# Antibody variants against a muconolactone isomerase domain

A glutamate near the end of a helix sat at the centre of this site, where loops from both chains of an antibody Fv converged. The target was a muconolactone isomerase domain-containing protein. All structures and binding outcomes described here were computed, not measured.

Target sequence: MKVFAVGSITNPPTPEQQQRIMPKEVPHTLQLYLDGKIEQFWFRQDRPGVMFLMDVESVDAARAEVGALPLTEGGFMTFDLIPVGPLAPLGRLIQKG

Starting design: VH: QVQLQESGPGLVKPSETLSLTCTVSGFPVTIHVLHWVRQAPGKGLEWLGVIWPDGDTFYNTPFTSRLTISVDTSKNQFSLKLSSVTAADTAVYYCARSHSTKFDHWGQGTLVTVSS VL: EIVLTQSPDFQSVTPKEKVTITCRASQSLGSNLHWYQQKPDQSPKLLIKHASELVSGIPSRFSGSGSGTDFTLTINSLEAEDAATYYCQQRNFDSWTFGQGTKLEIK

Predicted complex (target, then binder):
């Protein structure tokens, strides 16, 4: 299933903390991408944070994956999870009837 | 199906090194943040230290000179070594996993007694 | 170092009473404060995550509130099985701490 994971920096790390946490964060995020669990990822332009388009078995699986990210484990970032599917009206464009 | 299990000697002599192993199943030790926590008889929970998936470790301040946490990826285990033990180190020792700033899984705990 | 101070240390309670346990942090935690129950000879069990979110499978008589430095665990209509020691816990990057614990006993 597809899930948008909307991440927000809720407690900004200090420069020292960032220096220690970001070397953990980047490889972990990239591994999720290589495993196919994150299909696309972006920096947010409205506030500090990220957005992931995830492909996972459930919302709980998405929560498990983003909760294990170092920024989440460090208490710096939180995620809102939005499960999504195809727009229902698109199916009507294919039907003949 | 996530399971953590502590193992090691229940009795350790003063001045020696306390050595415990946590065997992990249901996930690889290389993908989660893992901890040791202890509880002296009749006392509260005391966090000892953490190991991150990249091998980075942090120890609670009183233990920085005596504590080593390490991982064995081939056995899916992580371990604790606490040197120069005294009677004050008698406790139930737990291994635990964290997720999103909280401990979501705990081992059963193992009592280690420091006595001559 | 962040210190968590619980109150009270001990309380003898009657079934069906409302019980309130507090946890005060030496620094602001936002909502990153969690509550655990530990029964004798058992491992701790997570009850409340992120200050107020009830963990699945935990009875609804348990609730949490607070943010910043002042947090509260509430047990509405205490049951005999709720006799246990309760701990708050926080995480600040490489610092994990527990409160000293609050022991509840049934009268």
């Amino acid at each position: 299933m597809k899930v948008f994971a909307v991440g927000s920096i809720t407690n900004p790390p200090t420069p020292e903390q960032q220096q220690r946490i970001m070397p953990k964060e980047v490889p972990h995020t990239l591994q999720l991408y290589l495993d196919g669990k994150i299909e696309q990822f972006w920096f947010r332009q409205d506030r500090p944070g990220v957005m992931f388009l995830m492909d996972v078995e459930s919302v709980d699986a998405a929560r498990a994956e983003v909760g294990a990210l170092p920024l989440t484990e460090g208490g710096f970032m939180t995620f809102d999870l939005i499960p999504v599917g195809p727009l229902a009206p698109l199916g009507r464009l294919i039907q003949k009837g | 199906q996530v399971q953590l299990q502590e193992s090691g000697p229940g009795l350790v002599k003063p001045s020696e090194t306390l050595s415990l192993t946590c065997t992990v199943s249901g996930f690889p030790v290389t993908i989660h943040v893992l901890h040791w926590v202890r509880q002296a008889p009749g006392k509260g929970l005391e966090w000892l230290g953490v190991i991150w998936p990249d091998g980075d470790t942090f120890y609670n301040t009183p233990f920085t000179s005596r504590l080593t946490i390490s991982v064995d990826t081939s056995k899916n285990q992580f371990s604790l070594k606490l040197s120069s033990v005294t009677a004050a180190d008698t406790a139930v020792y737990y291994c635990a996993r964290s997720h999103s700033t909280k401990f979501d899984h705990w081992g059963q705990g193992t009592l280690v007694t420091v006595s001559s | 170092e962040i210190v968590l101070t619980q109150s009270p240390d001990f309380q003898s309670v009657t079934p069906k009473e409302k019980v309130t346990i507090t946890c005060r942090a030496s620094q602001s935690l936002g909502s990153n404060l969690h509550w655990y129950q530990q029964k004798p000879d058992q491992s701790p069990k997570l009850l409340i995550k992120h200050a107020s979110e009830l963990v699945s499978g935990i009875p609804s008589r348990f609730s949490g509130s607070g943010s910043g430095t002042d947090f509260t665990l509430t047990i509405n209509s205490l049951e005999a099985e709720d006799a246990a020691t309760y701990y708050c816990q926080q995480r600040n990057f490489d610092s994990w701490t527990f409160g000293q614990g609050t022991k509840l006993e049934i009268k």

Numbering is sequential along each chain. HC and LC mark the antibody's heavy and light chains, and residues without a chain label belong to the target.

At the start, that glutamate, Glu73, lay against HC Val33 and formed hydrogen bonds with HC Ser98 and the backbone of HC Ser100 and HC Thr101. On one side, CDR-H3 ran along Ala64, Gly67 and Ala68. On the other, HC Trp52 and LC Phe93 met Ile21, while HC Asp54 and HC Asp56 faced the basic pair Arg20 and Lys24.

## 1. HC Ser100Asp/LC Arg91Met

This variant was predicted to bind much more tightly than the start and became the working design. HC Asp100 kept the serine's backbone hydrogen bonds to Gly67 and Glu73. LC Met91 still rested on Gly74 but gave up the arginine's contacts with Glu73, including a hydrogen bond to its backbone. These contacts did not explain the gain, and neither replacement could be credited alone.

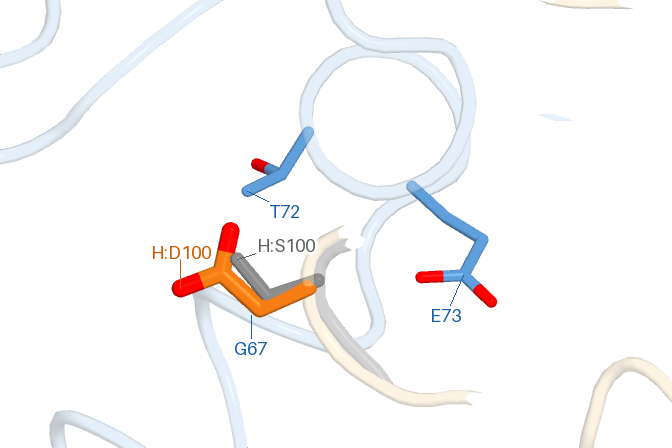
HC Ser100Asp beside Gly67, Thr72 and Glu73, with the old side chain gray, the new one orange and target residues blue. In every panel, a dashed line is a polar contact in that particular model; the description keeps to bonds found in a majority of the models.

## 2. HC Val33Trp/HC Phe58Leu

Predicted binding was reduced, and the pair was dropped. In CDR-H1, HC Trp33 reached beyond Glu73 to Ile21, Pro70 and Gly74, while HC Trp52 lost Ile21, Pro70 and Glu73 and met Arg20 instead. The new indole apparently displaced the existing one. In CDR-H2, HC Leu58 only grazed Arg20, which the phenylalanine had lain against.

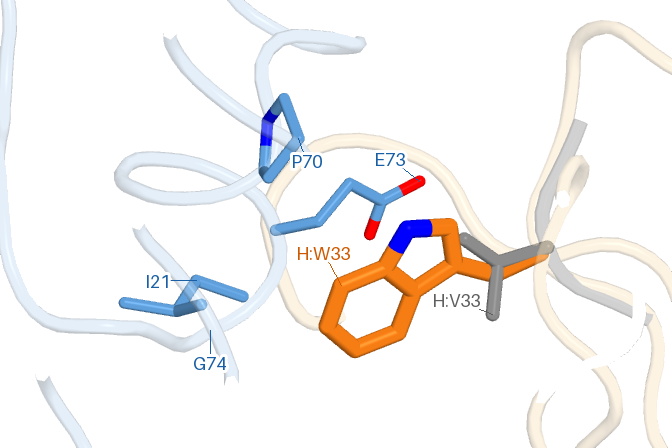
HC Val33Trp with Ile21, Pro70, Glu73 and Gly74.

## 3. HC Asp54Glu/LC Phe93Asn

These replacements were predicted to diminish binding and were not kept. In CDR-L3, LC Asn93 offered a hydrogen bond to Gln17 where the ring had covered Gln17, Arg20, Ile21 and Phe76. The longer HC Glu54 traded the Lys24 salt bridge for a hydrogen bond to His28, and Arg20 switched partners from HC Asp56 to LC Asp94. The new polar contacts probably could not repay those losses.

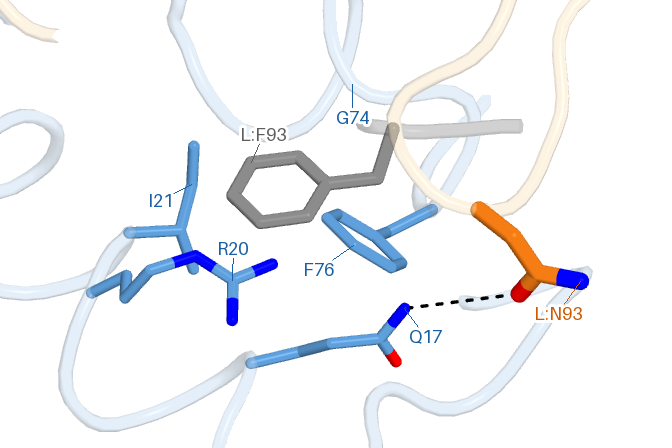
LC Phe93Asn with Gln17, Arg20, Ile21 and Phe76.

## 4. HC Val33His/HC Ser98Lys

The variant was far inferior by the score and was discarded. It could not be placed reliably on the target, so its contacts were unknown. Both original residues were small and touched Glu73, which suggested crowding, however attractive a lysine beside a glutamate might seem.

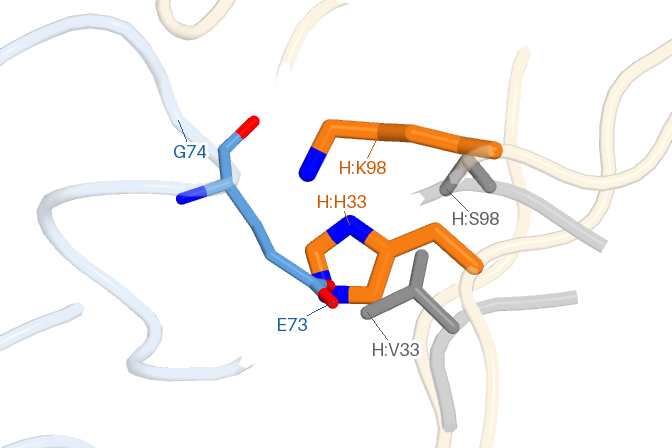
HC Val33His/HC Ser98Lys with Glu73 and Gly74.

## 5. HC His32Arg/HC His99Asn

Predicted binding was improved, and both replacements joined the working design. In CDR-H1, HC Arg32 reached Ala68, whereas the histidine had made no lasting contact. HC Asn99 stopped packing against Ala64 and Ala68, but kept the Gly67 contact and the hydrogen bond to the Ala64 backbone, and its own backbone now bonded to Glu73.

HC Asp100 also gained Thr72, although the framework residue LC Lys49 came near the like-charged Arg63. A better-seated CDR-H3 was a plausible explanation, with the credit belonging to the pair.

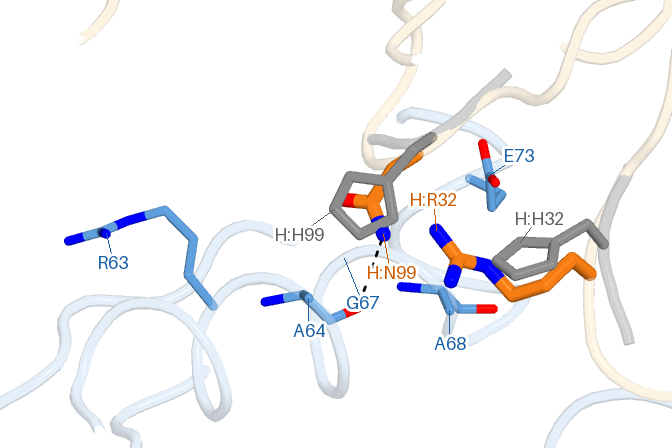
HC His32Arg/HC His99Asn with Ala64, Gly67, Ala68 and Glu73.

## 6. HC Asn99Arg/LC Lys49Asp

This combination was predicted to bind much more weakly, so the working design stood. HC Arg99 lay against Ala64 and Gly67 but lacked the hydrogen bond to the Ala64 backbone. LC Asp49 removed the like charge near Arg63 without forming a salt bridge. Any relief there seemed outweighed, perhaps by the lost bond.

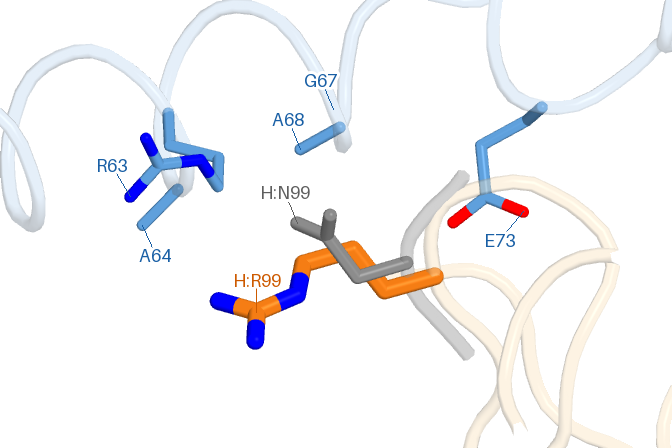
HC Asn99Arg with Arg63, Ala64, Gly67 and Glu73.

## 7. HC Asn99Ser/LC Phe93Val

Predicted binding was sharply reduced, and neither replacement was retained. HC Ser99 kept only the backbone bond to Glu73, and LC Val93 merely brushed Gln17, Arg20 and Gly74. HC Asp56 also lost its Arg20 salt bridge, and HC Asp100 its packing against Gly67. Both new side chains were probably too short to reach the old partners.

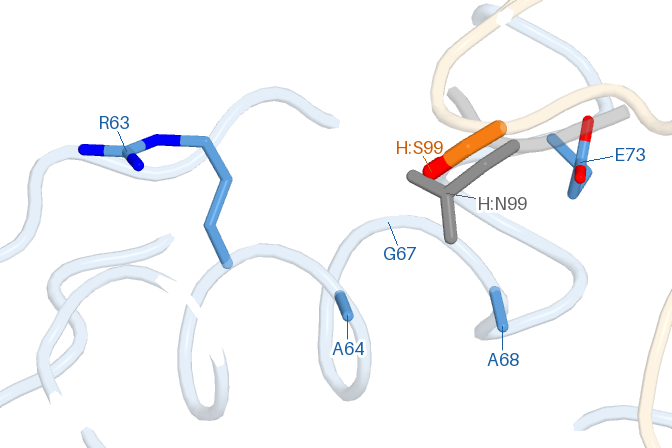
HC Asn99Ser with Ala64, Gly67 and Glu73.

## 8. HC Arg32Ile/HC Asn99Asp

By the score this variant was far inferior, and it was set aside. No dependable complex emerged to show what became of the Ala64, Gly67 and Ala68 contacts. Aspartate resembles asparagine in shape, but its side chain cannot donate a hydrogen bond to a backbone carbonyl, which may have mattered at Ala64.

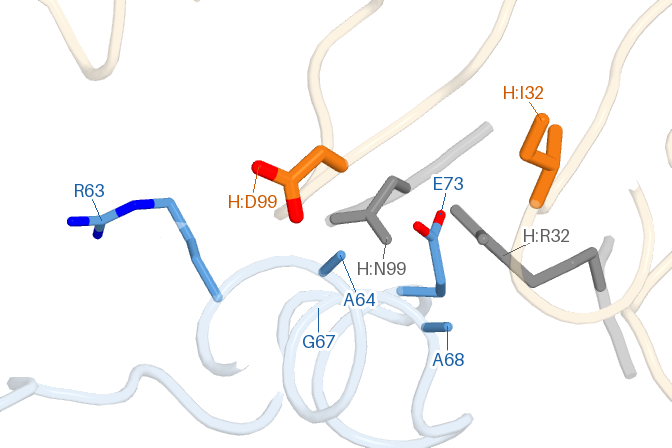
HC Arg32Ile/HC Asn99Asp with Ala64, Gly67, Ala68 and Glu73.

## 9. HC Trp52Met/HC Asn99Tyr

The pair was predicted to diminish binding greatly and was rejected. Its placement on the target was uncertain. A flexible methionine would probably be a poor substitute for the indole spanning Ile21, Lys24, Pro70 and Glu73, and tyrosine may have fitted badly against the helix at Ala64.

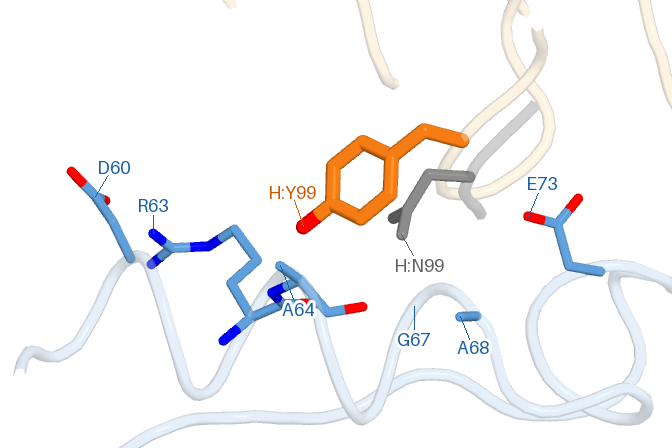
HC Asn99Tyr with Asp60, Arg63, Ala64 and Gly67.

## 10. HC Asn99Thr/LC Phe93Tyr

Much weaker binding was predicted, leaving the working design as it was. HC Thr99 held Gly67 and Glu73 but lost the Ala64 hydrogen bond. LC Tyr93 kept Gln17 and Phe76 but lost Arg20 and Ile21, perhaps because its hydroxyl shifted the ring. Either loss could have contributed.

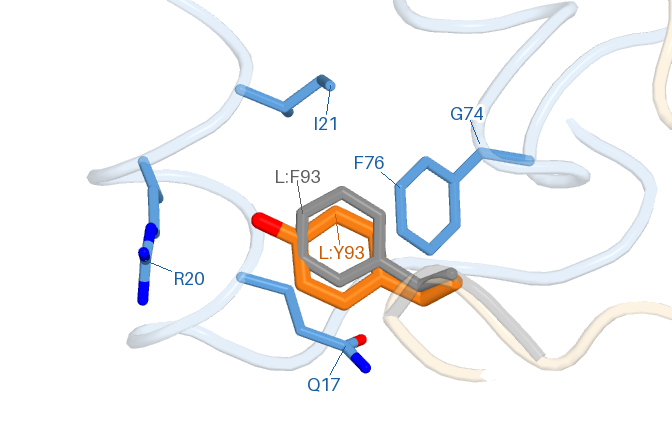
LC Phe93Tyr with Gln17, Arg20, Ile21 and Phe76.

## 11. LC Met91Asn/LC Phe93Trp

Predicted binding was essentially unchanged, and the variant was not adopted. LC Trp93 covered the same residues as phenylalanine, suggesting room for a larger hydrophobic ring. LC Asn91 exchanged the methionine's contact with Gly74 for glancing ones along Glu73, Gly74 and Gly75.

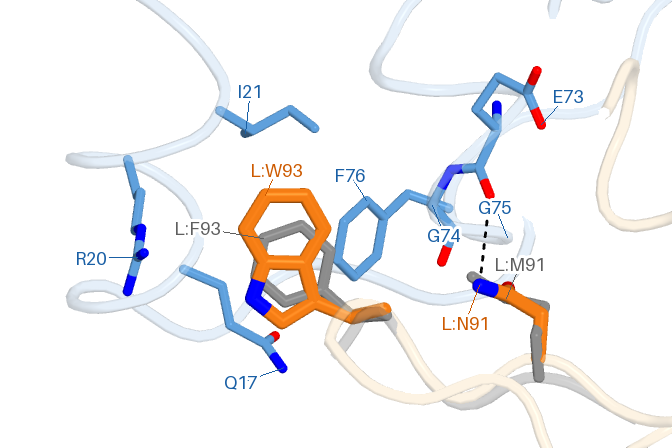
LC Met91Asn/LC Phe93Trp with Gln17, Arg20, Ile21, Gly74 and Phe76.

## 12. HC Asp56Tyr/HC Asn99His

This variant was predicted to bind far more weakly and went no further. Its contacts could not be modelled reliably. Histidine had been accommodated at HC position 99 earlier, so suspicion fell more on HC Tyr56, which lacked the charge that had paired with Arg20 and Lys24. The two effects were not separated, however.

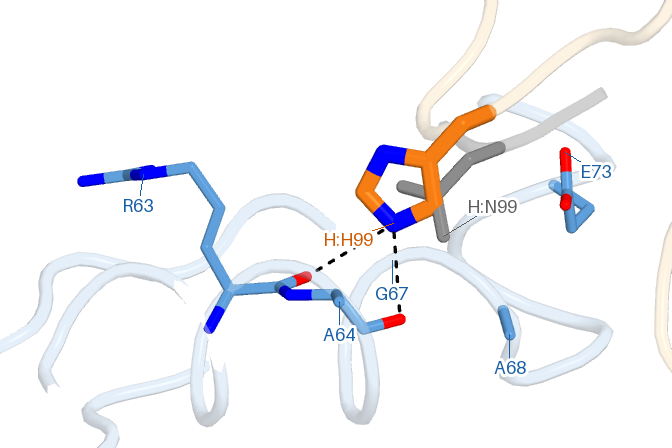
HC Asn99His with Ala64, Gly67, Ala68 and Glu73.

## 13. HC Ser98Arg/LC Trp96Arg

Predicted binding was greatly reduced, and both replacements were dropped. No trustworthy binding geometry was found. HC Ser98 had bonded to Glu73 and LC Trp96 in CDR-L3 had just skimmed it. As in variant 4, long basic side chains may have lacked room around the glutamate.

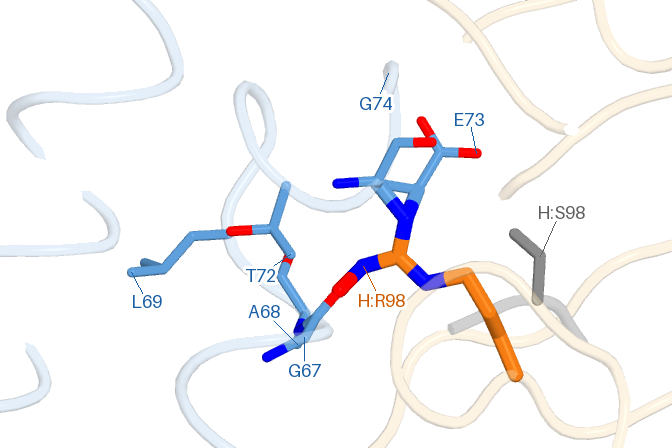
HC Ser98Arg with Gly67, Leu69, Thr72 and Glu73.

## 14. HC Asp100Asn/LC Met91Gly

The result was inferior by the score and was not carried forward. HC Asn100 retained Thr72 and Glu73 but lost both packing and backbone pairing with Gly67. LC Gly91, lacking a side chain, let go of Gly74. Elsewhere, HC Trp52 lost Ile21, LC Phe93 gained Lys24, and LC Lys49 no longer sat near Arg63. On balance, the interface appeared to loosen.

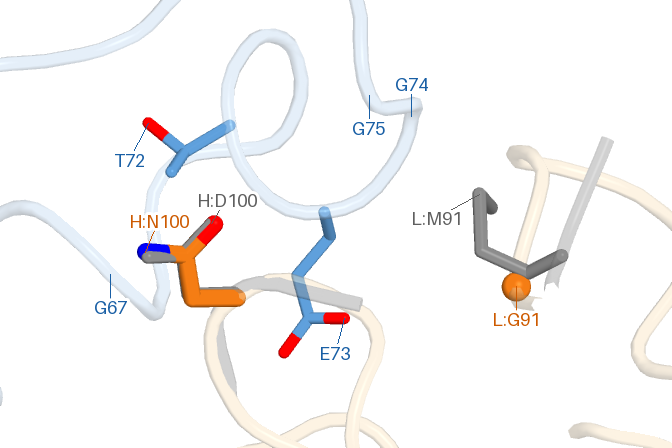
HC Asp100Asn/LC Met91Gly with Gly67, Thr72, Glu73 and Gly74.

## 15. LC Lys49Glu/LC Met91Glu

With these replacements the antibody was predicted to bind more weakly, and the working design stayed. LC Glu49, like the aspartate before it, found no stable partner. LC Glu91 kept the Gly74 contact, so lost packing did not explain the decline. Repulsion from nearby Glu73 was one possibility.

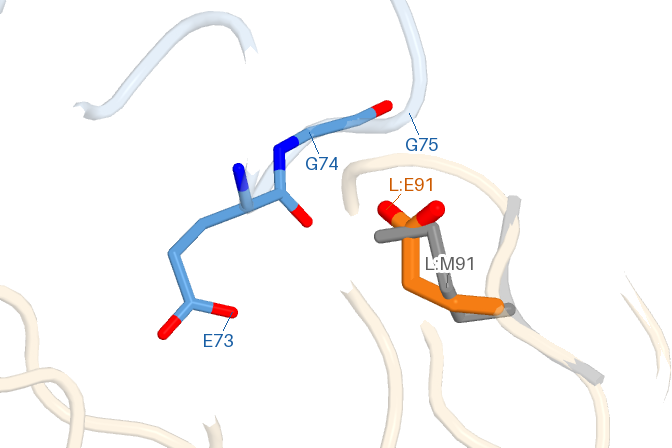
LC Met91Glu with Glu73, Gly74 and Gly75.

## 16. LC Met91Arg/LC Trp96Ser

The variant was about level by the score and did not replace the working design. LC Arg91 left Gly74 to form a salt bridge with Glu73 and a hydrogen bond to its backbone, while LC Ser96 made no lasting contact. LC Phe93 gained Lys24 and a backbone bond to Gly74 but lost Gln17, and HC Asp100 lost its bond to Glu73. Gains and losses seemed to cancel.

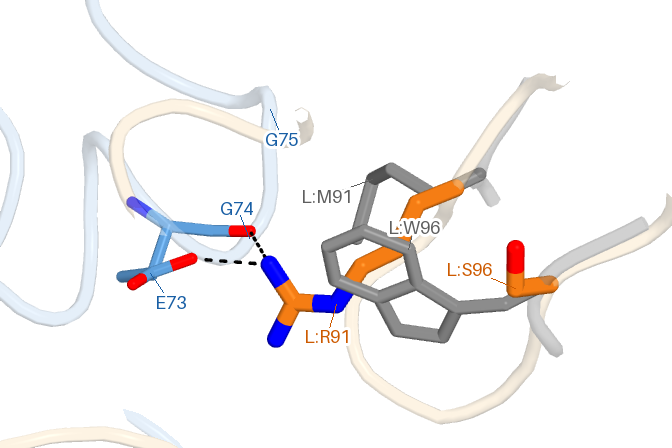
LC Met91Arg/LC Trp96Ser with Glu73, Gly74 and Gly75.

## The final design and what the target wants

Variant 5 was the best overall. It carried HC His32Arg/HC His99Asn/HC Ser100Asp/LC Arg91Met and was predicted to bind much more tightly than the start, with a confidently modelled interface.

Final design: VH: QVQLQESGPGLVKPSETLSLTCTVSGFPVTIRVLHWVRQAPGKGLEWLGVIWPDGDTFYNTPFTSRLTISVDTSKNQFSLKLSSVTAADTAVYYCARSNDTKFDHWGQGTLVTVSS VL: EIVLTQSPDFQSVTPKEKVTITCRASQSLGSNLHWYQQKPDQSPKLLIKHASELVSGIPSRFSGSGSGTDFTLTINSLEAEDAATYYCQQMNFDSWTFGQGTKLEIK

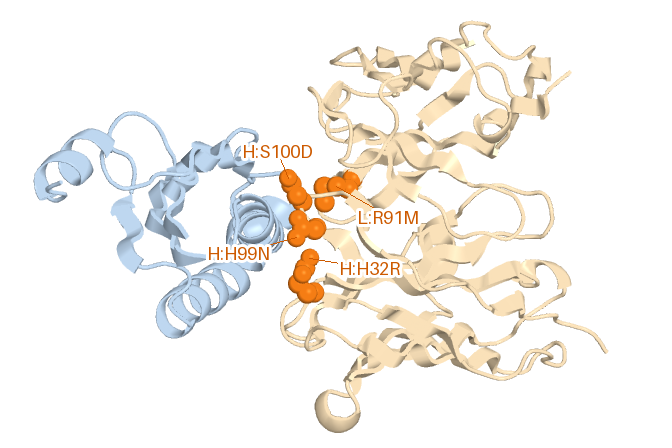
The whole final complex, with the target pale blue, the antibody pale orange and side chains that differ from the start as orange spheres.

Because replacements came in pairs, preferences at single positions remained inferences. The predictions favored holding Glu73 with the CDR-H3 backbone and small neighbours, HC Val33 and HC Ser98. From Ala64 to Thr72, they favored HC Asn99 as a compact hydrogen-bond donor, alongside HC Arg32 and HC Asp100. Around Ile21 they favored hydrophobic rings, namely HC Trp52 and phenylalanine or possibly tryptophan at LC position 93. Arg20 and Lys24 were best matched by the charges of HC Asp54 and HC Asp56, with HC Phe58 against the arginine. LC position 91 appeared more tolerant, though variants with glycine or glutamate there fell behind.

The predictions argued against bulky side chains at HC positions 33 and 98, small or hydroxyl-bearing ones at LC position 93, and disturbing the CDR-H2 salt bridges. Around Glu73, they favored a close fit and hydrogen bonds over added positive charge.